Side-chain replacements in a nanobody against a phage ABA sandwich domain

The target is a phage ABA sandwich domain-containing protein from Desulfovibrionaceae.

Target sequence: MPDAKIEKVEKQLQQVFGDEMPANPTKDISAALQLAECLEAKGFSFAMKDCCPKSLDDSLWRAVFSKDETKFMAEDAQSAVAICVAAVDALSSE

Starting nanobody binder, numbered sequentially along the chain: DVQLVESGGGLVQPGGSLRLSCAASESISSSRFMAWYRQGPGEQRELVAVIYSNGFAYYADSVKGRFTISRDNAKNMVYLLMSNLRPEDTAVYYCNRLGRGPWGQGTQVTVSS

Predicted structure:
Amino acid sequence: MPDAKIEKVEKQLQQVFGDEMPANPTKDISAALQLAECLEAKGFSFAMKDCCPKSLDDSLWRAVFSKDETKFMAEDAQSAVAICVAAVDALSSE
Amino acid sequence: DVQLVESGGGLVQPGGSLRLSCAASESISSSRFMAWYRQGPGEQRELVAVIYSNGFAYYADSVKGRFTISRDNAKNMVYLLMSNLRPEDTAVYYCNRLGRGPWGQGTQVTVSS
């Protein structure tokens, strides 16, 4: 994922969560999952899938937030990034 | 906050196996994520594995294929089955809700010949 897109996602997450934002959510899977818990508290459902579970060379993760029959999906080689992009999309729709 | 008590650590030879247990003081059925972390000597605590309420599991690359995380909501237990252990797995292991709430004392795993 390009650095400019990561910076935009982090800026958008910071704008929503402020001081409550976990540190480095695009780089730390634990922090990204904490964001997923925050969205669940806001009424979203969260799901995640390893799209390349048998490959050692390729990595693709899909993260999905759902609310009121609407789905917000993102895919990325890094699981934390997939979660953060999907989260920003979900939060921006409200 | 939920109290979490780790057990099952010990001294084991390289290539050995251990099963760690985490007992919760309250129901964990509403906790979406339960996790194992570890902290080696002089190192920061690092994520080892996560188990989601639907059974999906995430593993750090360093343990993938060797460790298995599981949960038993009826017993309020989280487990970490560790196989093919190596000296670099030596650490204090902690169970937690993704770094939220208080940390337990942990359980020491030492892998040495």

All structures and outcomes here come from computer prediction, with nothing measured in the laboratory.

The first candidate tries M34L in CDR1, a probable wash against the starting design. Neither methionine nor leucine at this binder position keeps a steady contact with the target. The starting design remains the template, the best design so far.

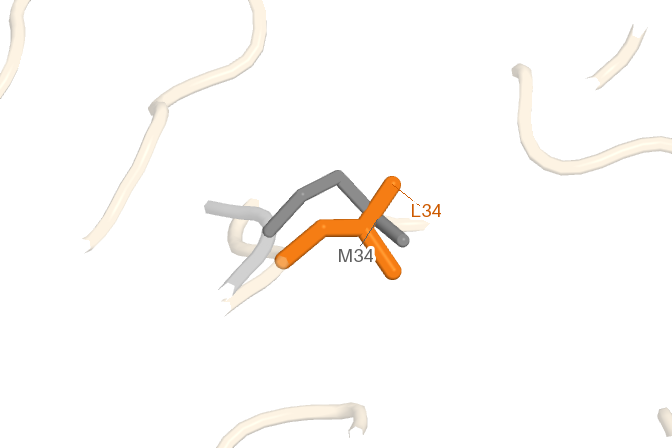
M34L, with no target residue near enough to draw; close-ups show old side chains in gray, new ones in orange and target residues in blue. Dashes in these pictures mark polar contacts in a single prediction; the text follows the consensus of the predictions, so the two can differ.

R32Y in CDR1 with L98V in CDR3 is predicted to enhance affinity greatly. Binder Arg32 forms a salt bridge with target Glu40, whereas Tyr32 only grazes target Glu37. Val98 keeps the backbone hydrogen bond to target Gln34 and packs against that residue, where Leu98 packs against target Leu33. Binder Phe56 leaves target Met48, but binder Phe33 gains packing on target Ala36 and Glu40 and a backbone hydrogen bond to Glu37. Better seating of Phe33 may outweigh the lost salt bridge, though neither replacement can be credited alone. Both enter the template.

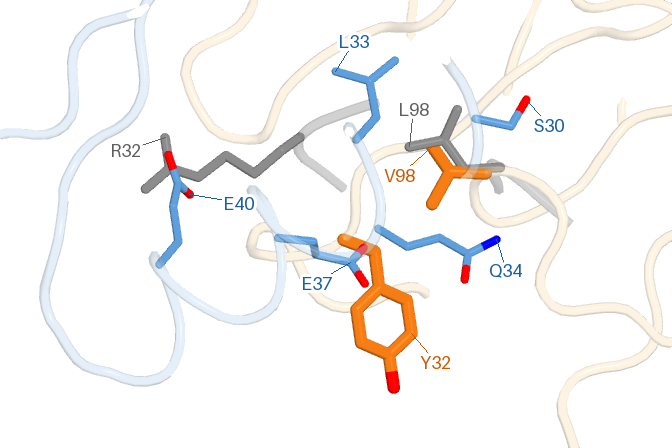
R32Y and L98V with target Ser30, Leu33, Gln34, Glu37 and Glu40.

F33N in CDR1 with Y58D in CDR2 likely disfavors complex formation severely. In the template, binder Phe33 lies against target Leu33, Ala36, Glu37, Glu40 and Phe46, while binder Tyr58 covers target Ile29, Met48 and Trp61. The candidate has no reliable modelled placement. Small polar groups probably cannot cover these surfaces as rings do, but the two effects cannot be separated. The template stands.

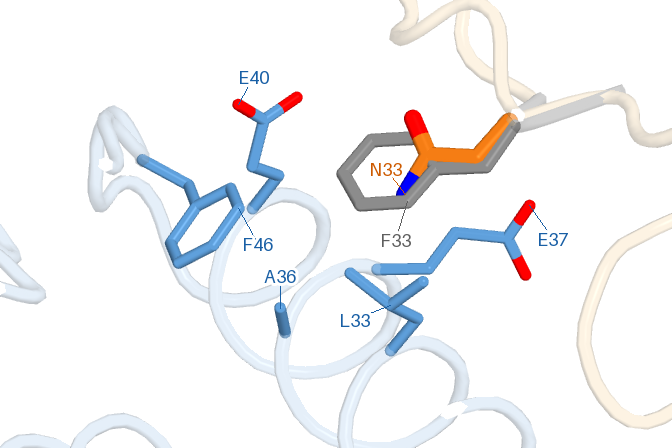
F33N, overlaid on the earlier pose, with target Leu33, Ala36, Glu37, Glu40 and Phe46.

Next is F33H, and its predicted consequence for complex formation is a large loss. The model cannot dock this candidate with confidence. Histidine keeps a flat ring but is smaller and more polar, which may suit the patch around target Leu33 and Phe46 poorly. Phe33 stays.

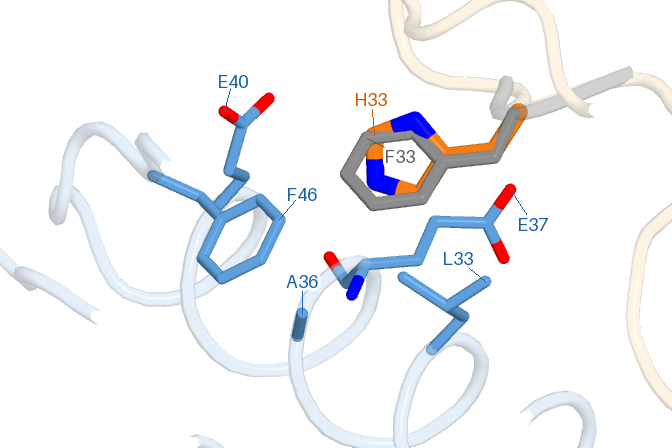
F33H, overlaid on the earlier pose, with target Leu33, Ala36, Glu37, Glu40 and Phe46.

Given N54D in CDR2, the model expects improved binding. Asparagine and aspartate both merely brush target Phe46, so the contacts do not explain the gain from this added negative charge. Asp54 joins the template.

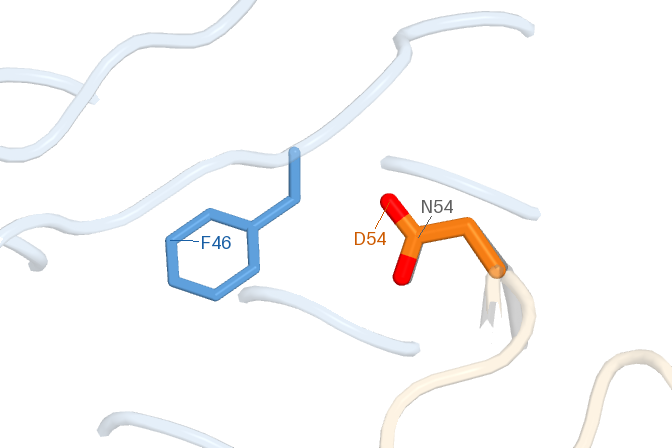
N54D beside target Phe46.

M34L, now made on this template, sharply reduces predicted affinity. Binder position 34 again has no steady target contact. Elsewhere, binder Arg100 stops packing on target Gln34, binder Phe56 reaches target Met48, and binder Asp61 moves away from the like charge of target Asp50. These mixed shifts offer no clear explanation, but they come with a useful lesson: a replacement that is neutral in one background can be costly in another. Met34 stays.

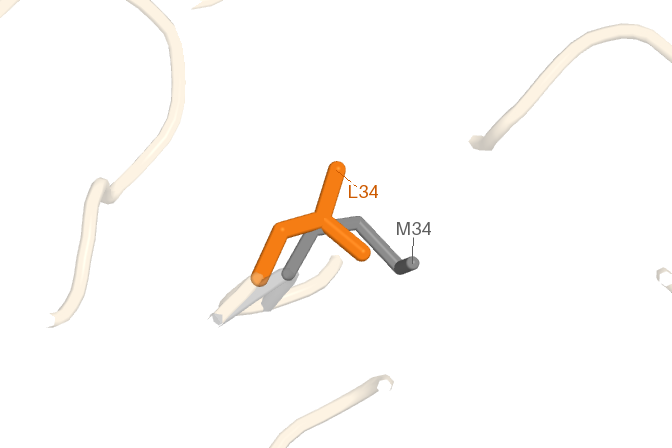
M34L, with no target residue close enough to be shown.

The next candidate pairs V98G with G99F in CDR3: a probable large impairment. Binder Val98 packs on target Leu33 and Gln34, and binder Gly99 just reaches Gln34. After the replacements, no trustworthy pose emerges. Removing valine may leave a gap, and phenylalanine may crowd the loop against the target helix. Neither is kept.

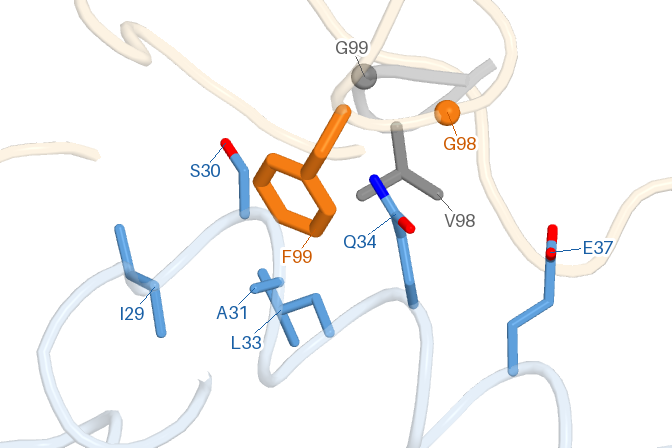
V98G and G99F, overlaid on the earlier pose, with target Ile29, Ser30, Ala31, Leu33, Gln34 and Glu37.

Y32H, compared with the template, is predicted to reduce affinity greatly. Where binder Tyr32 hardly meets the target, His32 packs on target Glu40 and hydrogen bonds to it. However, binder Phe33 loses its own packing on Glu40 and its backbone hydrogen bond to target Glu37. The new contact seems to come at its neighbor's expense, and Tyr32 is retained.

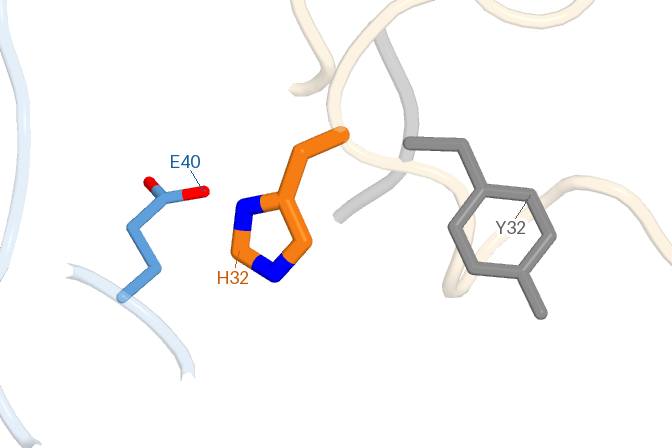
Y32H with target Glu40, the earlier binder overlaid on the new pose.

Y32R with R97H in CDR3 likely disfavors complex formation strongly. Binder Arg32 recovers its salt bridge to target Glu40, but His97 has no steady contact, whereas binder Arg97 packs on target Glu37 and pairs with its charge. Binder Phe33 again comes off Glu40, and binder Tyr58 gives up target Met48 as binder Phe56 moves onto target Met48 and Trp61. Histidine, shorter and mostly neutral, is probably a poor stand-in for Arg97, though either replacement could be responsible. The template is unchanged.

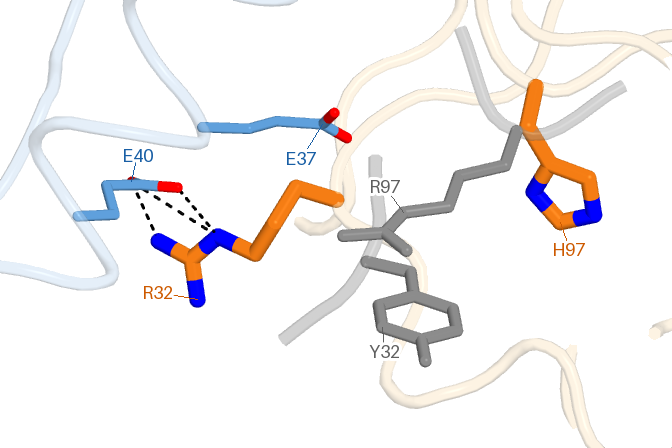
Y32R and R97H with target Glu37 and Glu40.

For S31D in CDR1 with G99S, the predicted consequence is a large loss. Binder Ser31 and Gly99 make only glancing contact, with target Glu37 and Gln34 respectively, yet the candidate cannot be placed reliably. Aspartate may be repelled by Glu37, or the loop may need glycine's small size and backbone freedom. Both are discarded.

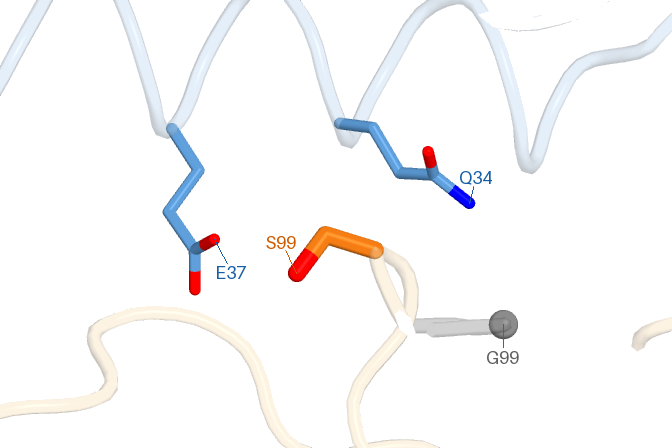
G99S, overlaid on the earlier pose, with target Gln34 and Glu37.

Given F33W with Y58E, the model expects greatly diminished binding. No dependable pose remains, so new contacts cannot be assigned. Tryptophan may be too large for the site of binder Phe33, while glutamate puts a charge where binder Tyr58 meets the nonpolar target Ile29, Met48 and Trp61. The template keeps both of its rings.

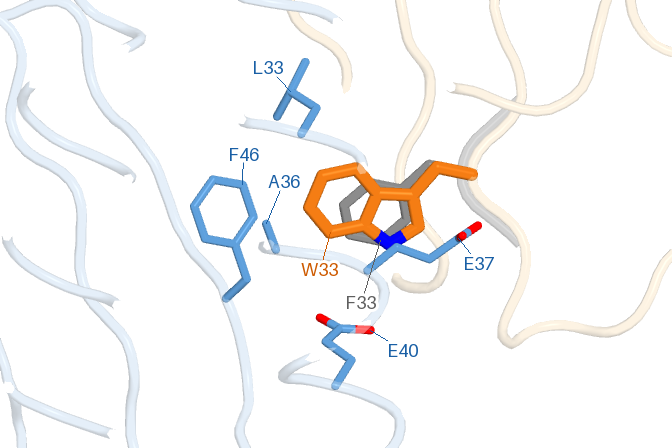
F33W, overlaid on the earlier pose, with target Leu33, Ala36, Glu37, Glu40 and Phe46.

S53D in CDR2 with V98L markedly reduces predicted affinity, and the modelled placement becomes uncertain. Binder Ser53 hydrogen bonds to target Glu40, so aspartate there would bring two negative charges together. Leucine restores the starting residue at binder position 98, where valine packs on target Leu33 and Gln34. This candidate cannot apportion the loss, and it is set aside.

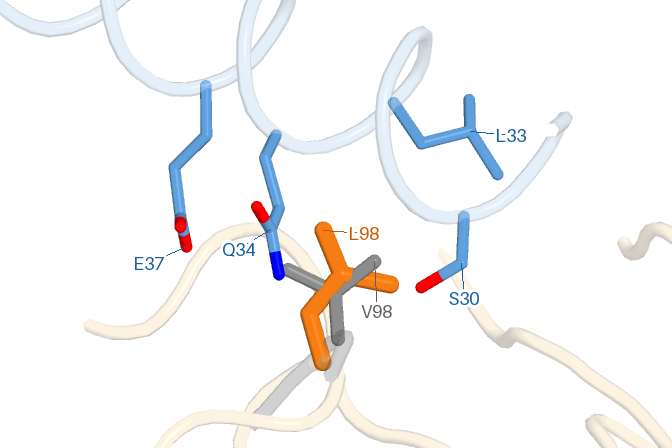
V98L with target Ser30, Leu33, Gln34 and Glu37.

Y32L is a probable large impairment. Binder Leu32 packs on target Glu37 and Glu40, more contact than tyrosine makes, but binder Phe33 loses the same packing and backbone hydrogen bond as with His32. Histidine, arginine and leucine at position 32 all engage Glu40, and each time Phe33 lets go of it. Tyrosine may therefore serve best by leaving its neighbor room, and it stays.

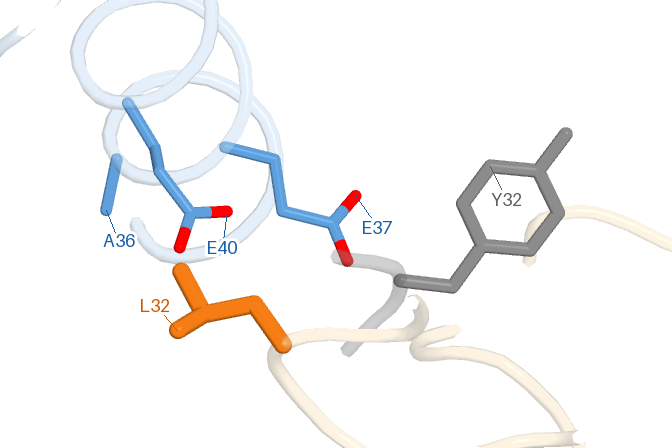
Y32L with target Ala36, Glu37 and Glu40.

F33Y is predicted to reduce affinity severely relative to the template. It adds only a hydroxyl to the ring that lies on target Ala36, Glu37, Glu40 and Phe46, yet no convincing pose results. Taken with F33H, this suggests a site that is particular about both shape and polarity. Phe33 is kept.

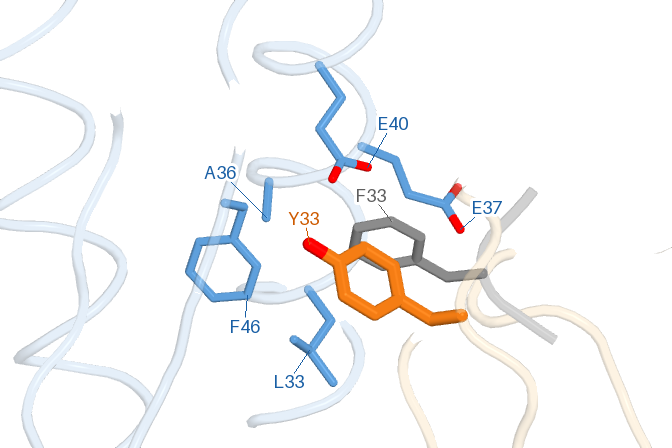
F33Y with target Leu33, Ala36, Glu37, Glu40 and Phe46.

S53D alone likely disfavors complex formation strongly, again leaving the pose unresolved. The serine hydroxyl can donate a hydrogen bond to target Glu40, whereas a charged aspartate cannot and probably repels it. This replacement suffices to account for the earlier loss with V98L, so that candidate says little about leucine. Ser53 remains.

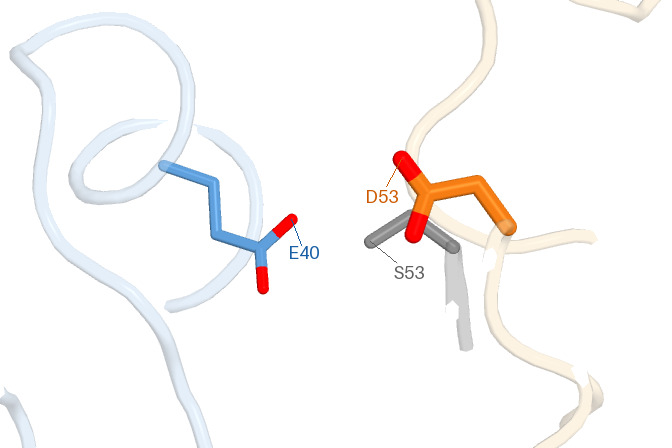
S53D, overlaid on the earlier pose, with target Glu40.

For V50W with Y52I, both in CDR2, the predicted consequence is a gain. Binder Val50 reaches only target Leu33, while Trp50 spans target Ile29, Leu33, Met48 and Trp61. Binder Ile52 keeps the tyrosine's packing on target Phe46 and adds target Ala47. Binder Tyr58 gives up Ile29 but forms a hydrogen bond to the backbone of Met48. The broad indole plausibly fills the nonpolar surface between target helix and strand, with the smaller isoleucine making room, although the gain belongs to the pair. Both enter the template.

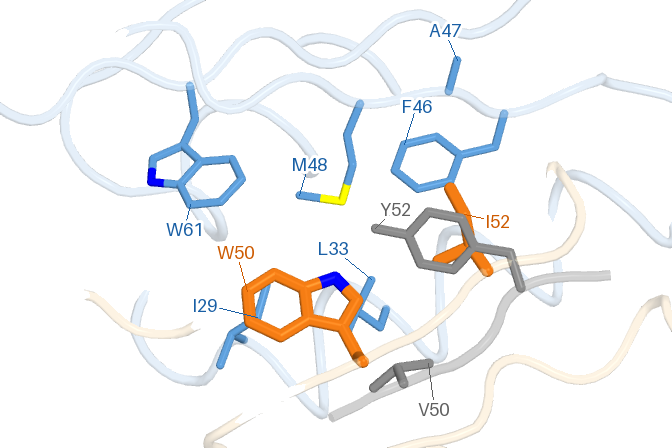
V50W and Y52I with target Ile29, Leu33, Phe46, Ala47, Met48 and Trp61.

Given Y58E with G99Y, the model expects much weaker binding and finds no credible placement. In the template, binder Tyr58 packs on target Met48 and Trp61 and bonds to the Met48 backbone, and the backbone of binder Gly99 hydrogen bonds to target Gln34. Glutamate may forfeit the ring's packing, and tyrosine may crowd the close approach of CDR3. Neither is adopted.

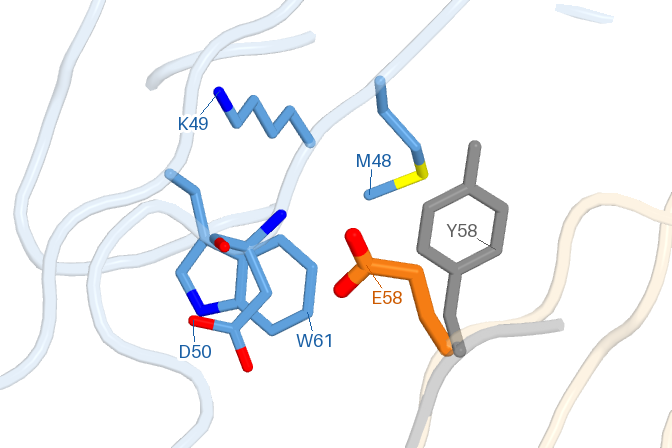
Y58E, overlaid on the earlier pose, with target Met48, Lys49, Asp50 and Trp61.

The V98A substitution greatly reduces predicted affinity, and the pose is no longer secure. Binder Val98 packs on target Leu33 and Gln34 and makes a backbone hydrogen bond to Gln34. Alanine could in principle keep that bond, so the loss probably reflects the missing branched side chain. Val98 stays.

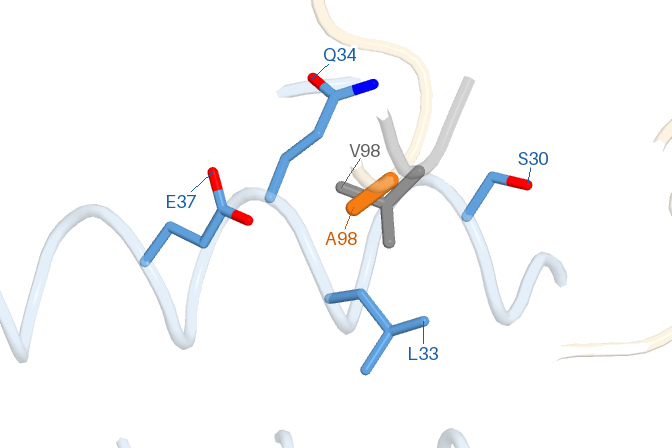
V98A with target Ser30, Leu33, Gln34 and Glu37.

The best design overall carries R32Y, V50W, Y52I, N54D and L98V. It has a confidently modelled interface and is predicted to bind far better than the start.

Final sequence: DVQLVESGGGLVQPGGSLRLSCAASESISSSYFMAWYRQGPGEQRELVAWIISDGFAYYADSVKGRFTISRDNAKNMVYLLMSNLRPEDTAVYYCNRVGRGPWGQGTQVTVSS

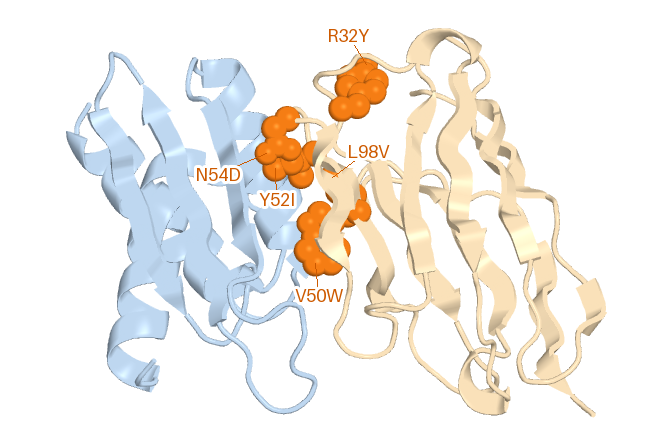
The final complex, with the target in pale blue, the binder in pale orange and side chains that differ from the start as orange spheres.

The predictions favor a binder that covers this target's nonpolar surface with well-fitted side chains. That means Phe33 against target Leu33, Ala36 and Phe46, Val98 against target Leu33 and Gln34, and the Trp50 and Ile52 pair, alongside Tyr58, across target Ile29, Met48, Trp61 and Phe46. The target's acidic helix face is met by hydrogen bond donors and positive charges, with binder Ser53 at Glu40 and binder Arg97 and Arg100 at Glu37, while the backbone of binder Val98 and Gly99 holds target Gln34. In the framework, untested here, binder Tyr37 bonds to target Ser30, Leu47 packs on target Ile29 and Lys64 pairs with target Asp50. Binder Tyr32, Met34 and Asp54 are also preferred despite little direct contact.

The predictions disfavor an acid at binder position 53, a more polar ring at 33, a smaller side chain at 98, and residues at 32 that draw target Glu40 away from Phe33. Acids at 58 and side chains at 99 also fare badly, though they appear only alongside other replacements, so the case against them is less certain.